# An antibody Fv against a phage protein from Anaerotignum

This site asks a binder to cover a few hydrophobic side chains surrounded by charge. The surface is mostly helical and rich in glutamates, with lysines among them, so a group that complements one residue can easily repel its neighbour. The target is a phage protein from Anaerotignum, or possibly one domain of it.

Target: MNRFIKRNTVRELEILGNTYNVDFGNDEIPFIFQKVADESRNIAGEDDKTILENQKEIFKLAINIIIGNANASEQIFKYDNSAVLHSDVYKFLVDQFTEVMSEQSPYSPNRIK

Starting Fv: VH: QVQLVQSGAEVKKPGSSVKVSCKASGGTFSNYGVSWVRQAPGQGLEWMGWIIPSYGKTNYAQKFQGRVIITADESSNTAYMELNSLKSEDTAVYYCAKDGNSVSSYSSGYSKLYFDIWGQGTMVTVSS VL: DIVLTQTPLSLPVSLGDQASISCRSSQSIDGLLSRSRVHWYLQKPGQSPKLLIYKLSTRASGVPDRFSGSGSGTDFTLKISRVEAEDLGVYFCSQASKSGRLTFGAGTKLELK

Here is the predicted structure of the unmutated complex.
């Protein structure tokens, strides 16, 4: 008898000393990726520093939504609010999502054999 | 921790002006925007405008443009709101509030406008 | 300017109830940066307003996790999973435009039945 076994889309991630259980099966995540891409191309601002601060805010909200924790960005960036770190943490989450989506769903033992 | 202490209650006649002060203690305004928000008795909150003290830049709600003057004195850590040509509908509690985001030295006065610290409020009564 | 319409204007509850307060915007606020400018305050009787939720969903310091904020487009919601006596008062939503102007909703009074 072959059985369908649900893929595990949850990952325990540690980010700068903070631990989160992130469900990459959240259907909102791909739309958040698209919104980050679209908004990052069109950031309004009067000078380069304003544009940079707005980019960090885009990442902060995206990170909170992807992680599923409304205070995650406040915790993660508490001691380092650099633009590079924001970008690196966001990219880490993108890479984790890509890894989860590239995995094949587990099957019953009869199917594996 | 920053605390905001406002000047005392005032009773004014129509046509006069009022100037309310807001002093920061336990910190400074230098890197933060300061807003003024009022609340008429039994009513909601109404944003009046802000100042960035380090630049002296202001932004006023359209309703108050031409009647409100918001200033700051960095040396005394004090912000001021002056409202001119008072009418009975200006009877309200006036709050000062600190923007929770610091302001970049290169920012042209843009702020996120969430207020993490509020003054105690100043009651201004306008009656004849 | 964006008009924020809060519903209900009065929300009678019993202690321990779930509560949900709606804030509807006159224009869509769907960008990540724009949503990060939506905030919530609680004003208890005889007190100044106090920041409750900022940047859409982030709880202010000392705010218990029974409070949550969410939303996109025109619909924003504050939820309280289990109302306590200290939660009674008037809740205000706010939004800040990219031009640096702010508006408040009219408020929702959370009160005992």
């Amino acid at each position: 008898m072959n059985r369908f076994i649900k893929r595990n889309t949850v990952r325990e991630l540690e980010i700068l000393g903070n631990t989160y259980n992130v469900d990459f099966g959240n259907d909102e995540i791909p739309f958040i990726f698209q919104k980050v891409a679209d908004e990052s191309r069109n950031i309004a601002g009067e000078d380069d520093k304003t544009i940079l601060e707005n980019q960090k805010e885009i990442f902060k909200l995206a990170i909170n939504i992807i992680i599923g924790n409304a205070n995650a960005s406040e915790q993660i960036f508490k001691y380092d609010n650099s633009a590079v770190l924001h970008s690196d943490v966001y990219k880490f989450l993108v890479d984790q999502f890509t890894e989860v989506m590239s995995e094949q769903s587990p099957y019953s033992p009869n199917r594996i054999k | 921790q920053v605390q905001l202490v406002q000047s005392g209650a005032e009773v004014k006649k129509p046509g006069s002006s009022v100037k309310v002060s807001c002093k920061a203690s336990g910190g400074t305004f230098s890197n933060y925007g300061v807003s003024w928000v009022r609340q008429a008795p039994g009513q909601g909150l109404e944003w009046m405008g802000w100042i960035i003290p380090s630049y002296g830049k202001t932004n006023y709600a359209q309703k108050f443009q031409g009647r409100v003057i918001i200033t700051a004195d960095e040396s005394s850590n004090t912000a001021y709101m002056e409202l001119n040509s008072l009418k009975s509908e200006d009877t309200a509690v006036y709050y000062c509030a600190k923007d929770g985001n610091s302001v970049s030295s290169y920012s042209s006065g843009y702020s996120k406008l969430y207020f993490d610290i509020w003054g105690q409020g100043t009651m201004v009564t306008v009656s004849s | 300017d964006i008009v924020l319409t809060q519903t209900p204007l009065s929300l009678p509850v019993s202690l321990g109830d779930q509560a949900s307060i709606s804030c509807r915007s006159s224009q869509s606020i769907d960008g990540l940066l724009s949503r990060s400018r939506v905030h919530w305050y609680l004003q208890k009787p005889g007190q100044s307003p106090k920041l409750l939720i900022y940047k859409l969903s982030t709880r202010a310091s000392g705010v218990p996790d029974r409070f949550s904020g969410s939303g996109s487009g025109t619909d924003f919601t504050l939820k309280i999973s289990r109302v306590e006596a200290e939660d009674l008062g008037v809740y205000f939503c706010s939004q800040a435009s990219k031009s640096g102007r702010l508006t408040f909703g009219a408020g929702t009074k959370l009160e005992l039945k």

All structures and effects described here come from computation, not experiment. Numbering runs sequentially along each chain, with no antibody numbering scheme. Binder residues carry the prefix VH or VL, and unprefixed residues belong to the target.

At the start, CDR-L1 lies against K35, V36, E39, N54, E57, I58 and L61. CDR-L2 reaches from E57 to N71, and CDR-H3 also touches E57. This Fv is the first working design, the best so far, on which each mutant is built.

## 1. VH S107N, VL L32I and VL L33T

Carrying these substitutions, the binder is predicted to be severely impaired in binding. VL L32 originally rests against K35, V36, E39, I58 and L61, and VL L33 against N54 and E57, while both hydrogen-bond to E39 through their backbone. VH S107 only grazes T50. The mutant cannot be placed reliably on the target. Branching next to the backbone may distort CDR-L1, but no single substitution can be blamed.

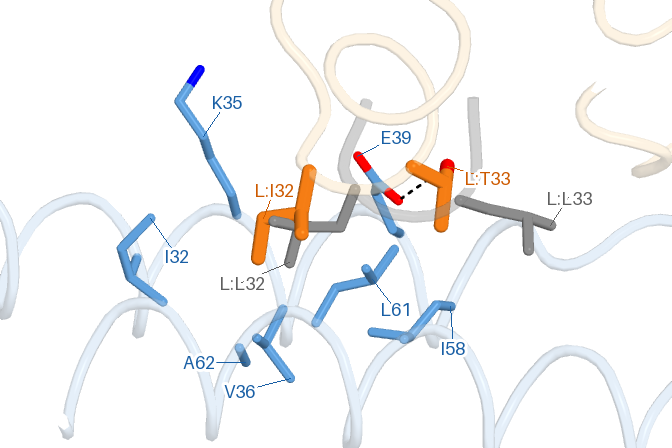
VL L32I and VL L33T near K35, V36, E39, I58 and L61, with old side chains gray, new ones orange and target residues blue. Dashes in these pictures mark polar contacts in a single prediction; some don't hold up in repeat predictions, and the text doesn't count them.

## 2. VL G31I

Under VL G31I, the computed affinity moves sharply downward. The glycine makes only fleeting contact with E39, yet with isoleucine there the model finds no dependable binding mode. This position directly precedes the leucines that hold E39, and the loop may need glycine's small size or backbone freedom to present them.

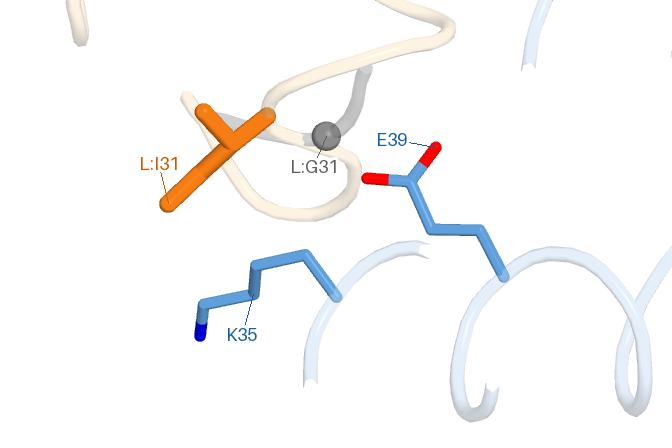
VL G31I beside K35 and E39.

## 3. VL L32V, VL S36N and VL R37P

In this model, these substitutions appear to leave the binder much worse at binding the target. VL S36 only brushes E57 and L61, and VL R37 has no lasting contact, whereas VL L32 covers V36, I58 and L61. No convincing complex emerges. Valine may be too short for that patch, or proline may reshape the loop; the effects cannot be separated.

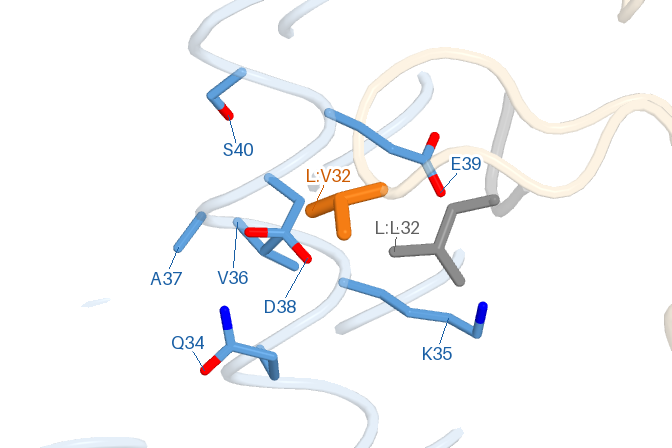
VL L32V, with the mutant laid onto the earlier pose, near K35, V36 and E39.

## 4. VL S36R

Following VL S36R, the target is expected to be bound far worse than by the working design. The serine sits lightly against E57 and L61, and with arginine the binder's placement becomes uncertain. Although arginine could in principle pair with E57, it may crowd the interface or be repelled by nearby K60.

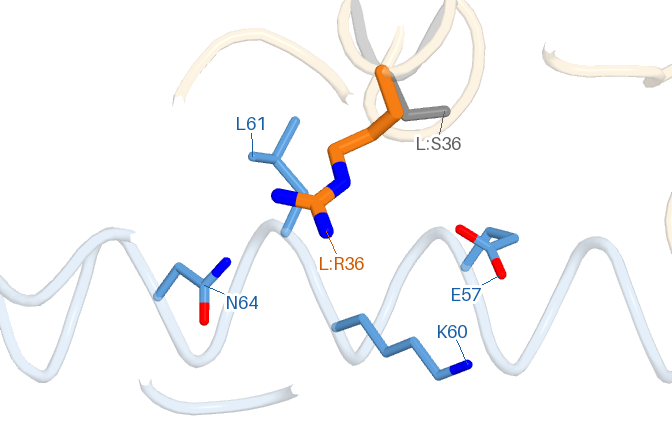
VL S36R, with the mutant laid onto the earlier pose, near E57, K60, L61 and N64.

## 5. VH Y110L, VH K112L and VL T58V

Carrying these substitutions, the binder is predicted to be improved in binding. VH position 110 gives up a marginal contact with N54. VH L112 lies against E57 as the lysine did, so that contact does not require a charge. VL V58 loses threonine's hydrogen bond to the A70 backbone and only skims N64, A70, N71 and E74.

Elsewhere, VL K55, already paired with E57, gains a salt bridge to E74. That may contribute, but no one substitution can take the credit. All three pass into the working design.

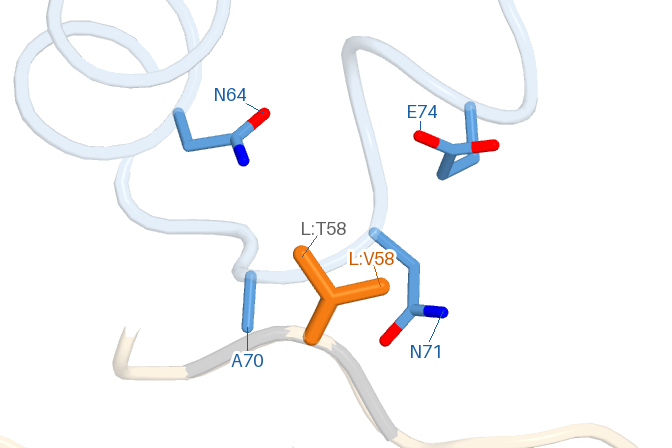
VL T58V among N64, A70, N71 and E74.

## 6. VL S34A

Under VL S34A, the modelled affinity moves upward. Neither serine nor alanine keeps contact with the target at this CDR-L1 position, so local contacts do not explain the gain. A salt bridge appears between VH K57 in CDR-H2 and E46, perhaps through a small change in how the Fv sits. VL S34A joins the working design.

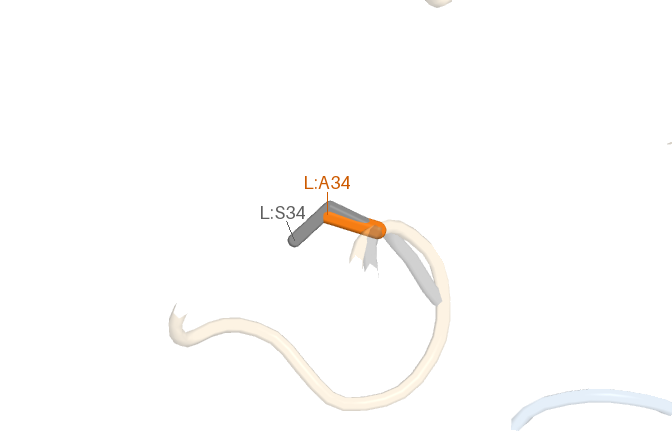
VL S34A, with no target residue close enough to be drawn.

## 7. VH S105Q, VL S36V and VL Y54K

In this model, these substitutions appear to leave the binder far worse at binding the target. VH Q105 loses the serine's contact with E53, and framework residue VL K54 loses the tyrosine's light touch on E74. VL V36 settles against L61, as does VL R35, which also comes close to the like charge of the target's K35.

The heavy chain loses the VH K57 salt bridge to E46 and the hydrogen bonds from VH S107 to D47 and VH S108 to T50. These polar losses plausibly outweigh the added packing, whichever substitution causes them.

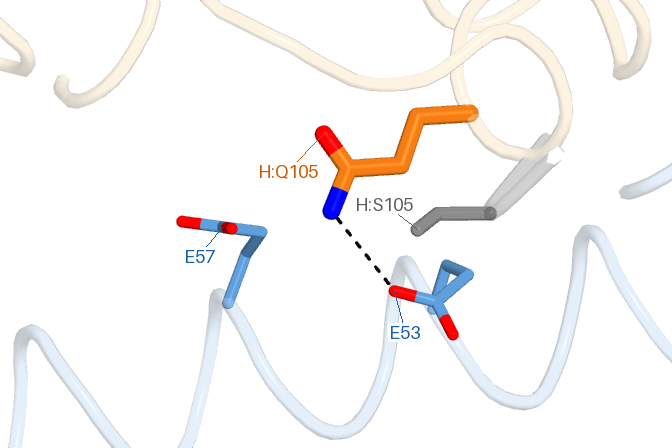
VH S105Q, with the previous binder laid onto the new pose, near E53 and E57.

## 8. VH Y106I, VH S107F and VL L33I

Following these substitutions, the target is predicted to be bound much worse than by the working design. Beforehand, VH Y106 leans on E53, VH S107 hydrogen-bonds to D47 and lies against K49, and VL L33 contacts E39, N54 and I58. The mutant has no trustworthy docked position. Phenylalanine cannot replace the serine hydroxyl beside D47, and isoleucine reshapes a close-fitting CDR-L1 position, but either explanation remains a guess.

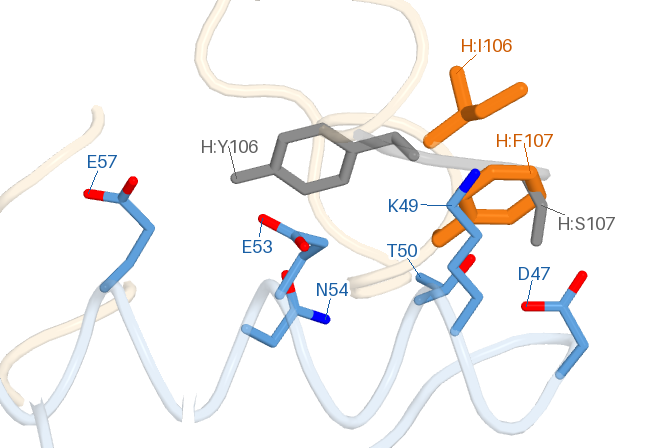
VH S107F and VH Y106I, with the mutant laid onto the earlier pose, near D47, K49, T50 and E53.

## 9. VL L33K

Carrying VL L33K, the binder is expected to be heavily impaired in binding. Leucine fits against N54 and I58 while its backbone bonds to E39; with lysine, the model no longer settles on a complex. The nearby glutamates might seem to invite a positive charge, but this position probably needs leucine's nonpolar shape against I58.

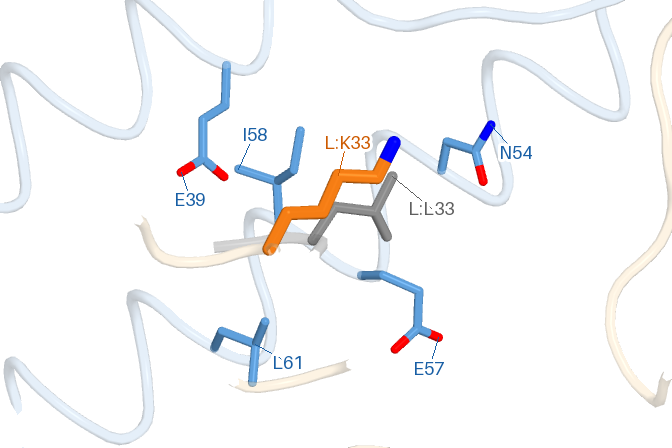
VL L33K among E39, N54, E57, I58 and L61.

## 10. VL D30G

Under VL D30G, the predicted affinity moves steeply downward. The aspartate holds K35 through both a salt bridge and a backbone hydrogen bond, and without it the binding mode is unresolved. Glycine removes the charge and may also loosen the loop that follows.

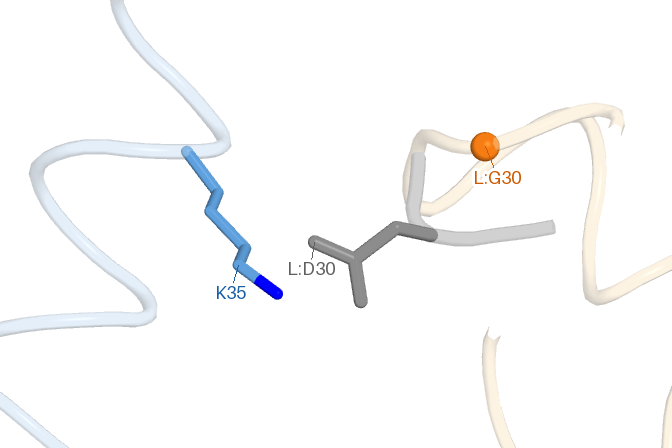
VL D30G beside K35.

## 11. VH S108R, VL K55L and VL S57F

In this model, these substitutions appear to leave the binder much worse at binding the target. The Fv adopts a different pose. VH S108 touches E46 and hydrogen-bonds to T50, whereas the arginine finds no steady partner. VL L55 meets L61, shedding the lysine's unfavourable approach to K60 but also its salt bridges to E57 and E74.

VL position 57, previously just grazing L61 and A70, now lays phenylalanine against N54, E57 and I58 and forms a backbone hydrogen bond with the A44 backbone. The new packing apparently fails to repay the lost polar anchors.

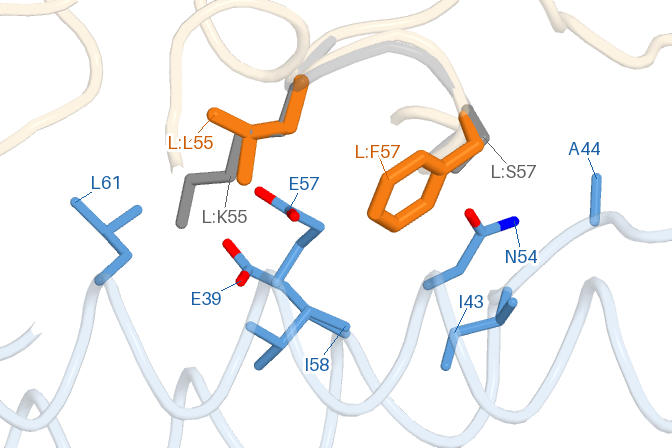
VL S57F and VL K55L, with the previous binder laid onto the new pose, near A44, N54, E57, I58 and L61.

## 12. VL L33T

Following VL L33T, the target is expected to be bound far worse than by the working design. In place of leucine's contacts with E39, N54 and I58, there is no well-defined interface. This substitution from mutant 1 is therefore damaging alone. Threonine is shorter and more polar, and together with the lysine and isoleucine mutants it suggests a need for both leucine's shape and its hydrophobicity.

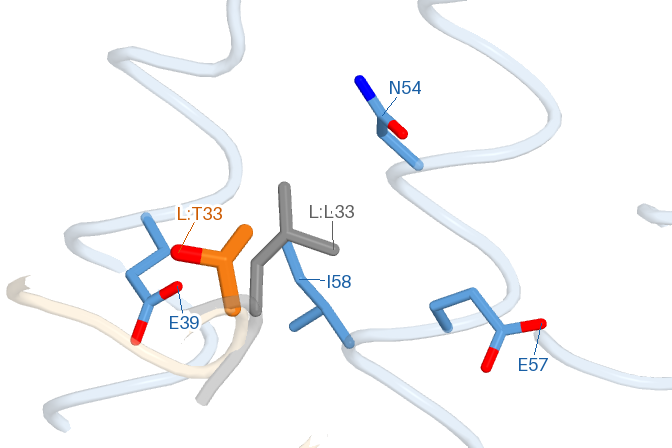
VL L33T, with the mutant laid onto the earlier pose, near E39, N54, E57 and I58.

## 13. VL G31N

Under VL G31N, the computed affinity moves downward, though less than with isoleucine. Asparagine presses against E39, which glycine hardly reaches, but the added contact brings no benefit. Asparagine adopts glycine-like backbone angles more readily than isoleucine does, which could explain the milder penalty.

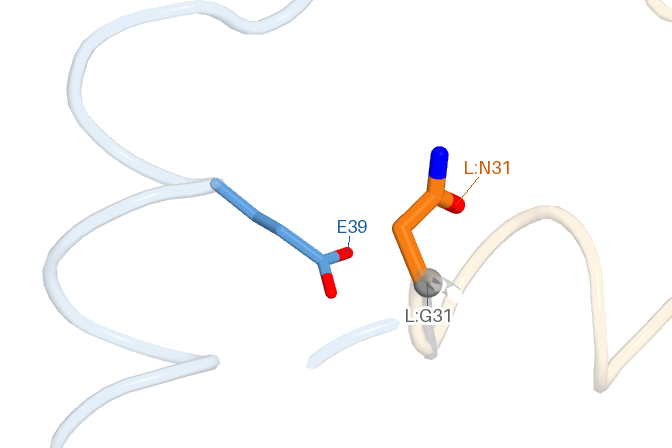
VL G31N beside E39.

## 14. VL V58H

In this model, VL V58H appears to leave the binder far worse at binding the target. Where valine only skims the surface, histidine hydrogen-bonds to the A70 backbone and to E74, and lies against N71 and E74. Meanwhile, VL R59 loses its backbone hydrogen bond to N71. The larger ring may displace this end of CDR-L2, although the contacts do not fully explain so large a drop.

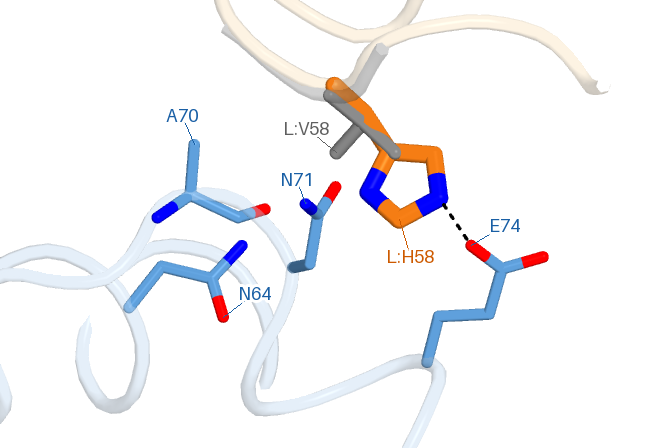
VL V58H among N64, A70, N71 and E74.

## The best design and what the target wants

The best design is mutant 6, which carries VH Y110L, VH K112L, VL S34A and VL T58V. It is predicted to bind far better than the starting Fv, with a confidently modelled interface.

Final Fv: VH: QVQLVQSGAEVKKPGSSVKVSCKASGGTFSNYGVSWVRQAPGQGLEWMGWIIPSYGKTNYAQKFQGRVIITADESSNTAYMELNSLKSEDTAVYYCAKDGNSVSSYSSGLSLLYFDIWGQGTMVTVSS VL: DIVLTQTPLSLPVSLGDQASISCRSSQSIDGLLARSRVHWYLQKPGQSPKLLIYKLSVRASGVPDRFSGSGSGTDFTLKISRVEAEDLGVYFCSQASKSGRLTFGAGTKLELK

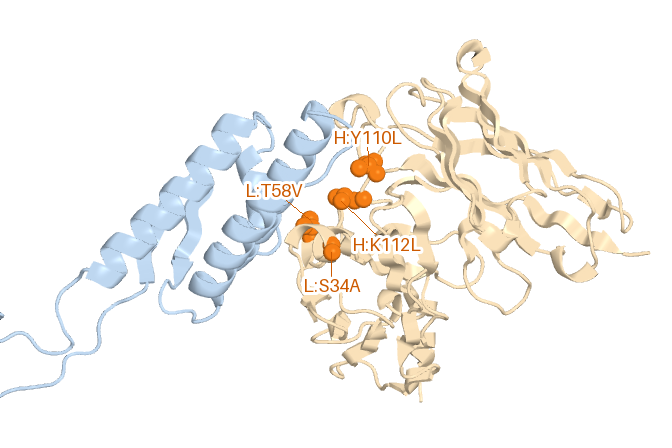
The whole final complex, with the target pale blue, the binder pale orange and side chains that differ from the start as orange spheres.

The predictions favor an intact CDR-L1 core: aspartate at VL 30 for K35, glycine at VL 31, and leucines at VL 32 and 33 covering V36, I58 and L61 while their backbone bonds to E39. Single substitutions support positions 30, 31 and 33; VL 32 is changed only in combination. Alanine is preferred to serine at VL 34.

Around this core, the favored design uses VL K55 to bridge E57 and E74, VL L56 to cover L61, and the VL R59 backbone to hold N71. On the heavy chain, VH K57 pairs with E46, VH S107 and VH S108 offer small hydroxyl groups to D47 and T50, VH S105 and VH Y106 meet E53, and VH L112 lies against E57. These roles rest mainly on modelled contacts and combined substitutions.

The predictions argue against adding a side chain at VL 31, a bulky positive charge at VL 36, or histidine at VL 58, and against replacing the leucine at VL 33. On this surface, neither a nearby glutamate nor an extra contact is enough to justify a substitution that disturbs the existing anchors.